A minibinder against a Sphingomonadales DUF2726 protein

The starting design was an 81-residue minibinder with a helix and a four-stranded sheet, and it had no well-defined position on its target, a DUF2726 domain-containing protein from Sphingomonadales. Every structure and every verdict on binding described here came from computation, not from experiment.

Target sequence: MQGQFSSRALLNKSEAILFSALDKAVIARNPDWQVMAQVSLGEFLASPDKDAYFAVNSKRVDFALMDEHCRVVHAIEYQGTGHHQGSAAARDAVKKEALRKAGIGYHEVVAGHTTPSELRALVEKLVPAG

Starting binder: MSEETYEALMAELQRLVDAAAERLEAKGFERIAVIEGSNSIQVALEDEDGYRAMAFARFREVAPGEYEIQFEIFGFDPDLR

Predicted starting complex, target first:
């Protein structure tokens, strides 16, 4: 096949709006911190156990908060309305356990329920004032 | 900041992450995602074995009209590979 490639947005529209709001809130709270989107665990976790690494390396978090030392300290998952249930009740236990063992906080933001004020409050709870 | 300054900063971020991504590609990585934030760009990569890396750049205002660029590579250390 003749290969032509183009970039595409990794985030849907709703995720992009949340990303922008998180980015602005974090910078306003502490400019030494940063939010990143669609970050795979393999990009910020390490393990001397190859089996443990490859159990999680391709799993992703929707957003990651990174501190002034470039360490991921919080993961934030964006939950949709839940009408695509599939595994709606089954959150990825392997991913959550890896984050817990790494000392990384796990948080959820629900589409259509989390207000801008609540988002700022979450950021203020998780990010120290700069 | 002016639109011109913003565009220049974003272009510099793009140049930094592209240069890093090209170096990682030379070592067998492929780009799998590009995400642009309001003051940042990140490029995620994966090698054929499944190891992940990311090139990340951002700017911030450190004084009125003065900007600092931060650049990092995660998941890959050329001294260790």

Each candidate was made by mutating the current lead, at first the starting design, and was compared with it.

1. Y51H with F56M scored below the starting design. Both mutations replaced large aromatic side chains on the binder's third strand. Neither version docked reliably, so contacts could not explain the difference.

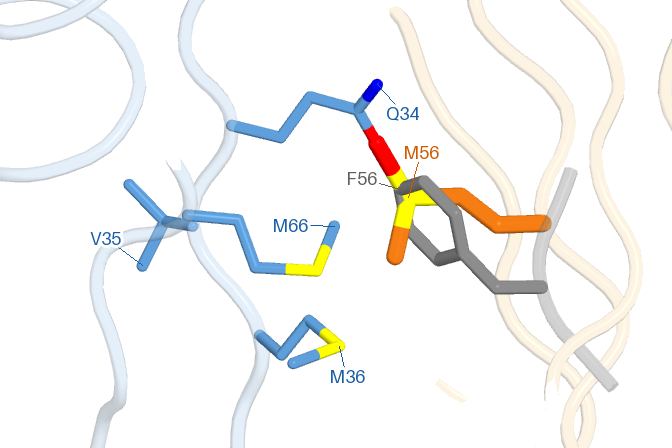
F56M near target Q34, V35, M36 and M66, with the old side chain gray, the new one orange and target residues blue, as in all close-ups. These views use one predicted model apiece and draw its polar contacts as dashes; a bond that most other predictions lack is treated as absent in the text.

2. A44E with R60H was disfavored by the calculation. The pair added an acid to the second strand and removed a positive charge from the third. The binder's placement remained uncertain, and the starting design was kept.

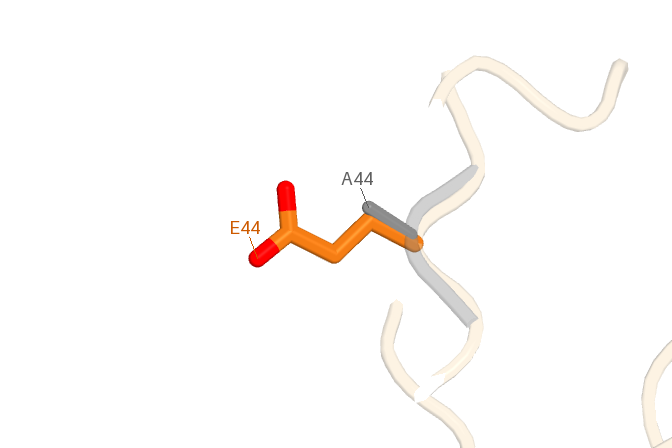
A44E, with the old binder laid onto the new pose and no target residue close enough to draw.

3. S38T with M54T scored far above the starting design and became the current lead. A defined pose emerged. In a binder loop, T38 hydrogen-bonded to target D23 through both backbone and side chain, and rested against target I27. On the third strand, T54 gripped target E43 in the same way. Threonine's short reach lets its hydroxyl and backbone NH share a carboxylate, which plausibly anchored the binder to these helical acids, though the two mutations' contributions could not be separated.

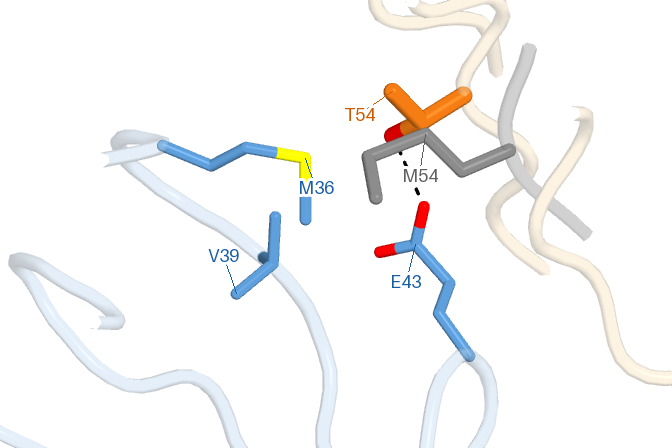
M54T beside target M36, V39 and E43.

4. I32E was predicted to destabilize the complex severely. On the first strand, I32 had made a backbone-to-backbone hydrogen bond with target R8. The glutamate instead formed a salt bridge with target R60, close to the like charge of target E43. New contacts appeared around binder residues 50 to 52, but binder T54 lost its backbone bond to target E43. The acid seemed to have drawn the binder into a poorer arrangement.

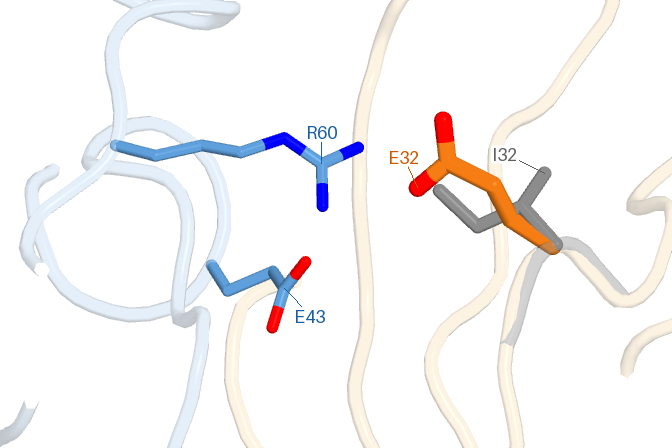
I32E with target E43 and R60, the old binder laid onto the new pose.

5. M10R outperformed the current lead in silico and was carried forward. Neither side chain at this helix position made lasting contact with the target. Elsewhere, binder R60 settled against target D32, while binder I35 left target L11. Any benefit was presumably indirect.

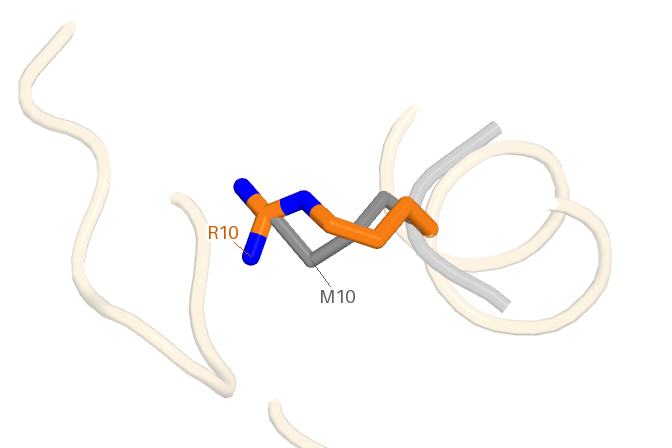
M10R, with no target residue close enough to draw.

6. With G37Q, the modelled interaction became much weaker. The first-strand glycine had just grazed target F19 and D23, and with glutamine the binder no longer docked reliably. There was probably too little room for a long side chain beside the T38 anchor.

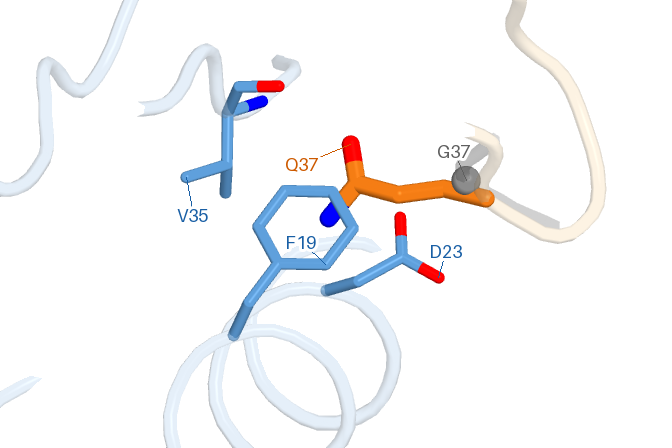
G37Q near target F19, D23 and V35, the variant laid onto the earlier pose.

7. G75A was favored by the calculation and joined the current lead. Before and after, this loop residue only brushed target G42 and E43, so contacts did not account for the gain. Alanine restricts the backbone more than glycine and may have steadied the loop.

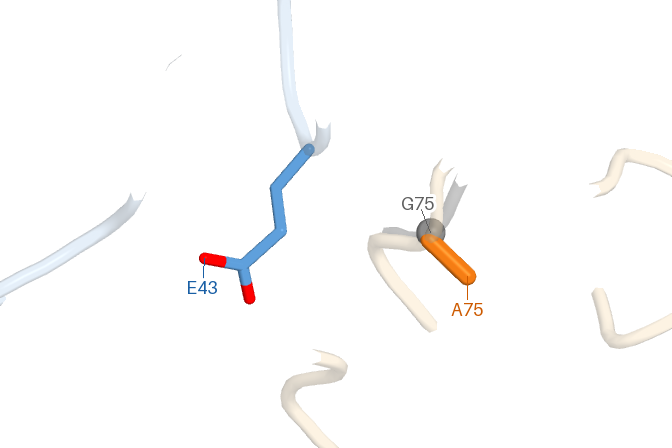
G75A beside target E43.

8. I35F with T54H underperformed in silico. On the first strand, I35 had lain against target L10, F19 and A37; phenylalanine kept the latter two and exchanged L10 for target L11 and Q38. H54 retained the bonds to target E43, packed on target M36 and V39, and bonded to the backbone of target A37. Binder R52 lost contact with target S40. Despite their wider reach, one or both rings may have fitted less comfortably than the compact originals.

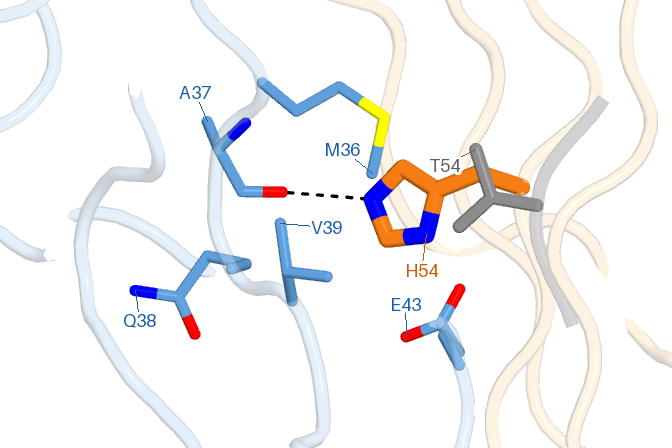
T54H among target M36, A37, Q38, V39 and E43.

9. R31K scored about level with the current lead and was not kept. The first-strand position remained positive, and neither residue engaged the target consistently. Binder I35 slipped off target A37 at no evident cost.

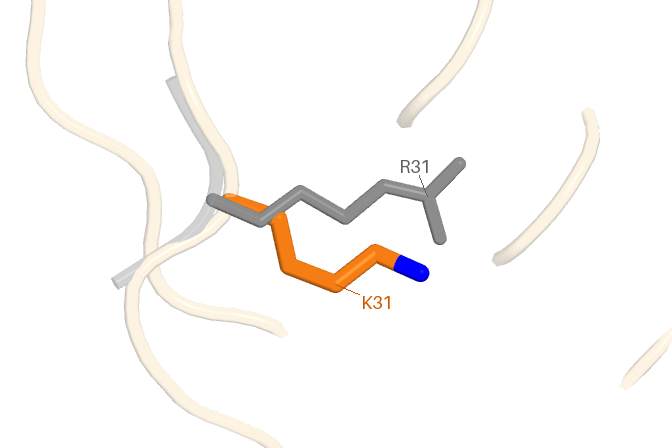
R31K, with no target residue close enough to draw.

10. L16A with I32L was predicted to stabilize the complex, and both were adopted. Helix position 16 had no persistent target contact in either form. I32 had lightly touched target S7, R8 and L10, and leucine skimmed only S7 and R8. Binder S40 gained a hydrogen bond to target Q34, while binder R52 and Q70 shed packing contacts. These shifts did not reveal which mutation helped.

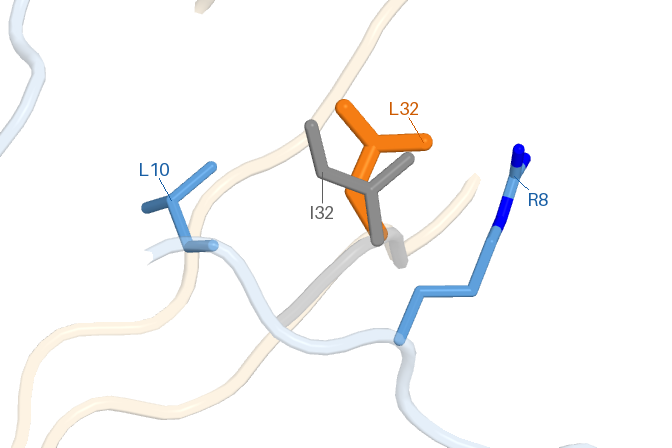
I32L near target R8 and L10.

11. T38I with F76R left the modelled interaction essentially unchanged, and the current lead stood. Isoleucine gave up the hydroxyl bond to target D23 but kept the backbone bond, and packed on target K24 as well as I27. In its loop, R76 leaned on target Y53 as phenylalanine had. The hydroxyl at 38 thus looked dispensable here, perhaps offset by the added packing.

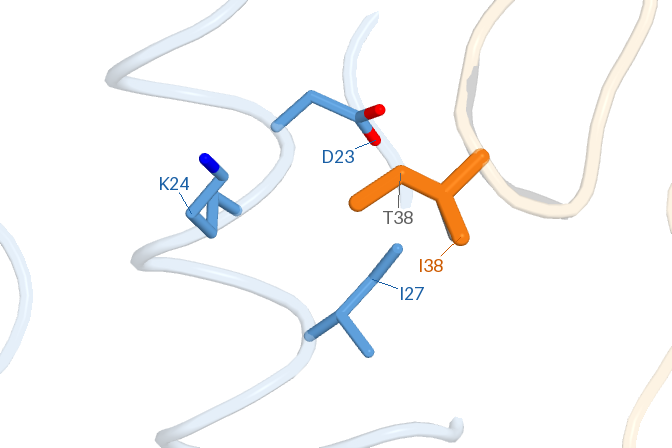
T38I beside target D23, K24 and I27.

12. A53L with F56M scored far below the current lead. On the third strand, A53 had only grazed target E43, whereas F56 had covered target Q34, M36, M66 and C70. The candidate had no dependable pose. Flexible methionine may have filled that largely nonpolar patch less well than a flat ring, or leucine may have crowded its neighbors.

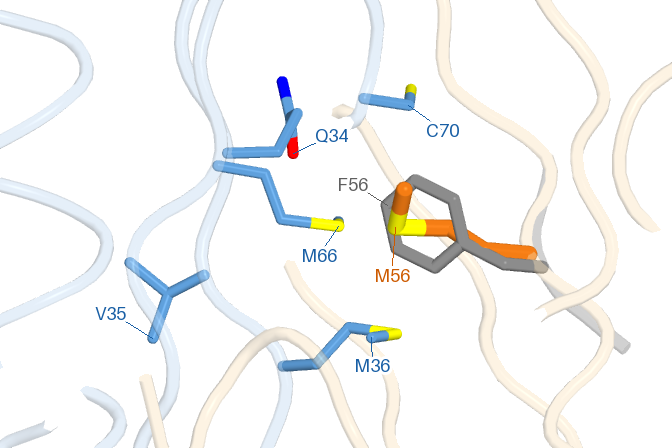
F56M near target Q34, V35, M36, M66 and C70, the variant laid onto the earlier pose.

13. F74N was strongly disfavored by the calculation. From the fourth strand, F74 had packed against target M36, E43 and M66, and with asparagine the defined pose disappeared. A small polar amide was probably a poor substitute for a ring lying against methionines.

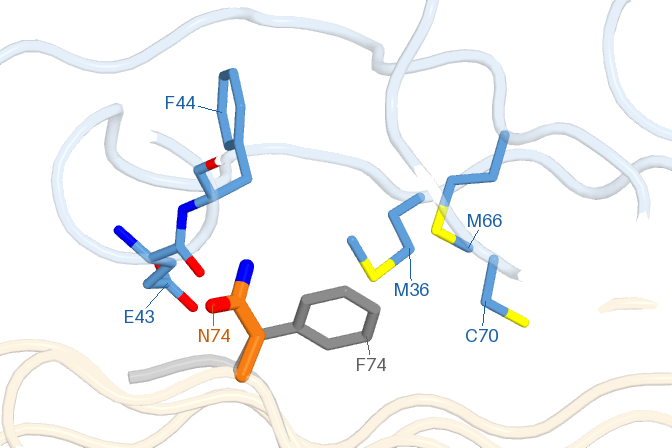
F74N near target M36, E43, F44, M66 and C70, the variant laid onto the earlier pose.

14. A53R with R58L made the modelled interaction far weaker. Binder R58, on the third strand, had hydrogen-bonded to the backbones of target D32 and E68 and lain along target Q34. Leucine's side chain cannot donate such bonds, and arginine added considerable bulk at 53. Either could explain why the binder's placement became uncertain.

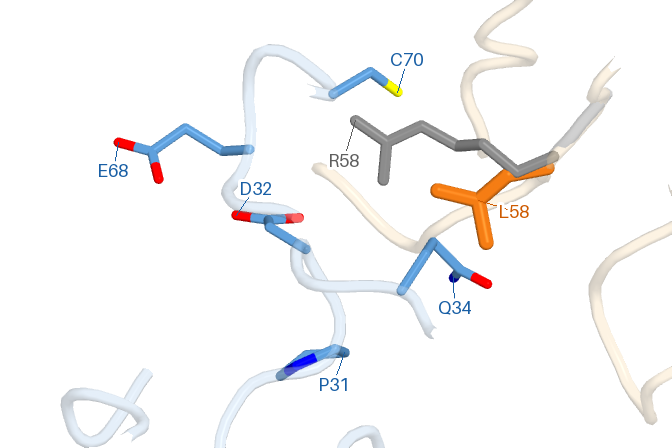
R58L near target P31, D32, Q34, E68 and C70, the variant laid onto the earlier pose.

15. Q70Y with F76N made no appreciable difference to the calculation and was set aside. Fourth-strand Q70 had brushed target E68 and C70, while tyrosine found no regular partner. N76 traded the ring's packing on target Y53 for hydrogen bonds to target S40, Y53 and N57, also lying against target G42. The cost of stripping water from these polar groups may have cancelled their benefit.

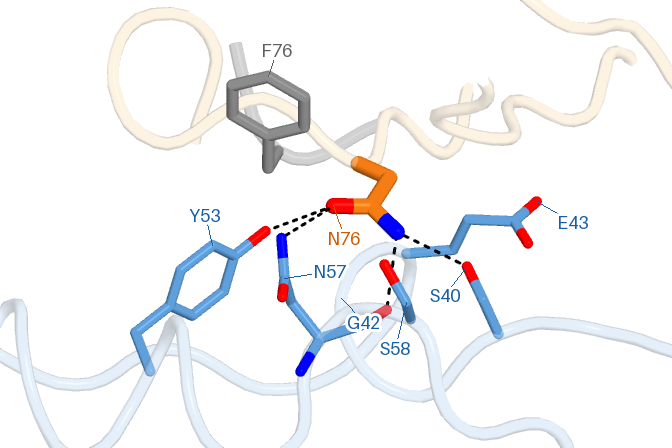
F76N among target S40, G42, E43, Y53, N57 and S58.

16. F76W performed much like the current lead in silico and was not adopted. The larger ring kept target Y53 and reached target F54, while binder Y51 met target N57. With arginine and asparagine also tolerated in paired mutations, this loop position appeared permissive.

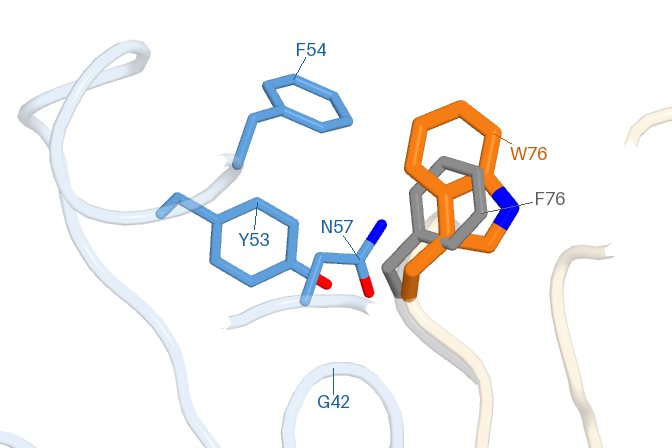
F76W near target G42, Y53, F54 and N57.

17. F74P was predicted to destabilize the complex greatly. Proline lost the packing on target M36, E43 and M66 and made only glancing contact with target H69 and C70. Binder F76 moved from target Y53 to E43, and binder R52 lost its bond to the backbone of target Q38. Besides removing the aromatic ring, proline may have distorted the strand, since it lacks a backbone NH.

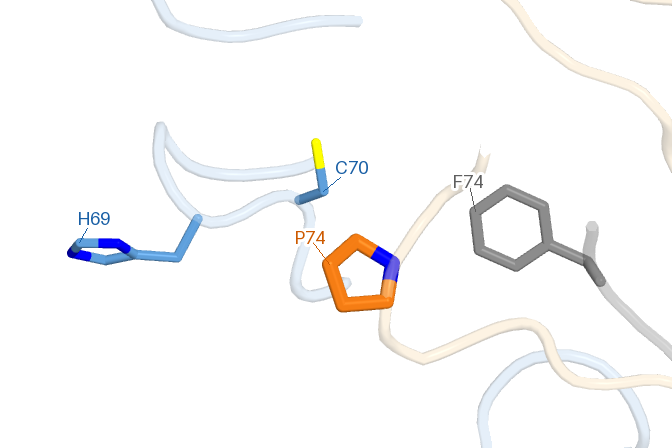
F74P near target H69 and C70, the old binder laid onto the new pose.

18. A53E with F74K underperformed by a wide margin in silico. No reliable pose remained. Lysine put a charge where the ring had met the target's methionines, and glutamate introduced an acid where alanine had bordered target E43. Losing F74 could have sufficed, judging by the single mutations there.

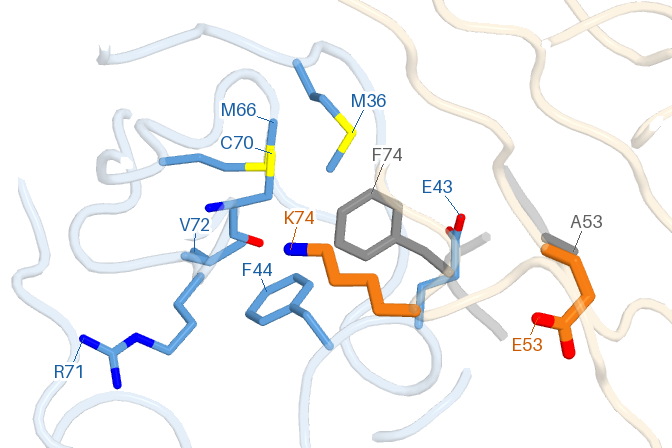
F74K and A53E near target M36, E43, F44, M66, C70, R71 and V72, the variant laid onto the earlier pose.

19. F74W scored below the current lead. Tryptophan kept the contacts with target M36, E43 and M66 and extended to target V39, F44 and V72, while binder N39 moved from target I27 to Q34. The penalty was milder than for the nonaromatic replacements, suggesting that the site suited an aromatic ring but accommodated phenylalanine's size better.

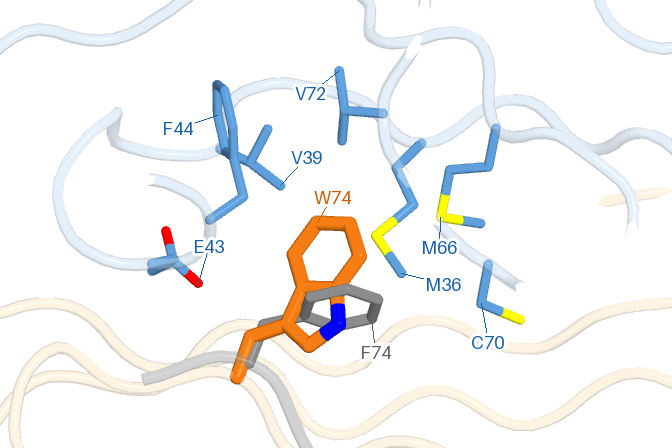
F74W among target M36, V39, E43, F44, M66, C70 and V72.

The best design was candidate 10, carrying M10R, L16A, I32L, S38T, M54T and G75A. It scored far above the starting design and had a confidently predicted interface.

Final binder: MSEETYEALRAELQRAVDAAAERLEAKGFERLAVIEGTNSIQVALEDEDGYRATAFARFREVAPGEYEIQFEIFAFDPDLR

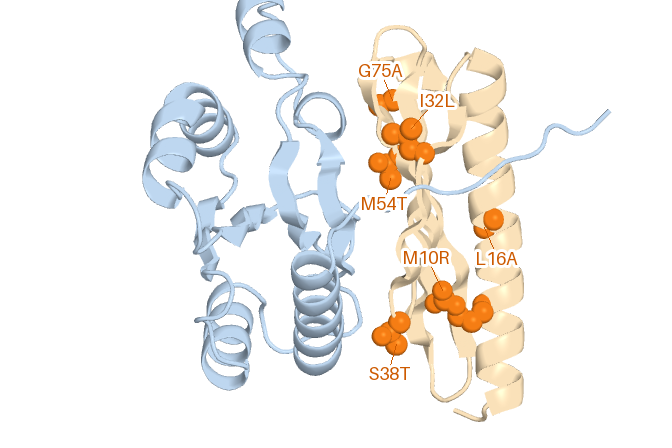
The final complex, with the target pale blue, the binder pale orange and side chains that differ from the start as orange spheres.

The predictions favored a nonpolar center with hydrogen-bonding anchors around it. Binder F56 and F74 shared target M36 and M66, with phenylalanine the best residue tried at 74, while binder I35 covered target L10, L11, F19 and A37. Threonines at binder 38 and 54 held target D23 and E43, although isoleucine, which kept the backbone bond, was tolerated at 38. Binder R58 bonded to the backbones of target D32 and E68, and binder R60 formed a salt bridge with target D32. Binder S40, Q42 and R52 added hydrogen bonds along the target strand from Q34 to Q38.

The calculations also favored glycine over glutamine at binder 37 and alanine over glycine at 75, while 76 accepted varied side chains. They argued against an acid at 32 and against polar residues, proline or a larger ring at 74. Enlarging A53 or replacing I35, F56 or R58 also looked risky, though each was tested only alongside another mutation. For this target, preserving the fit of the central side chains was predicted to matter more than adding contacts.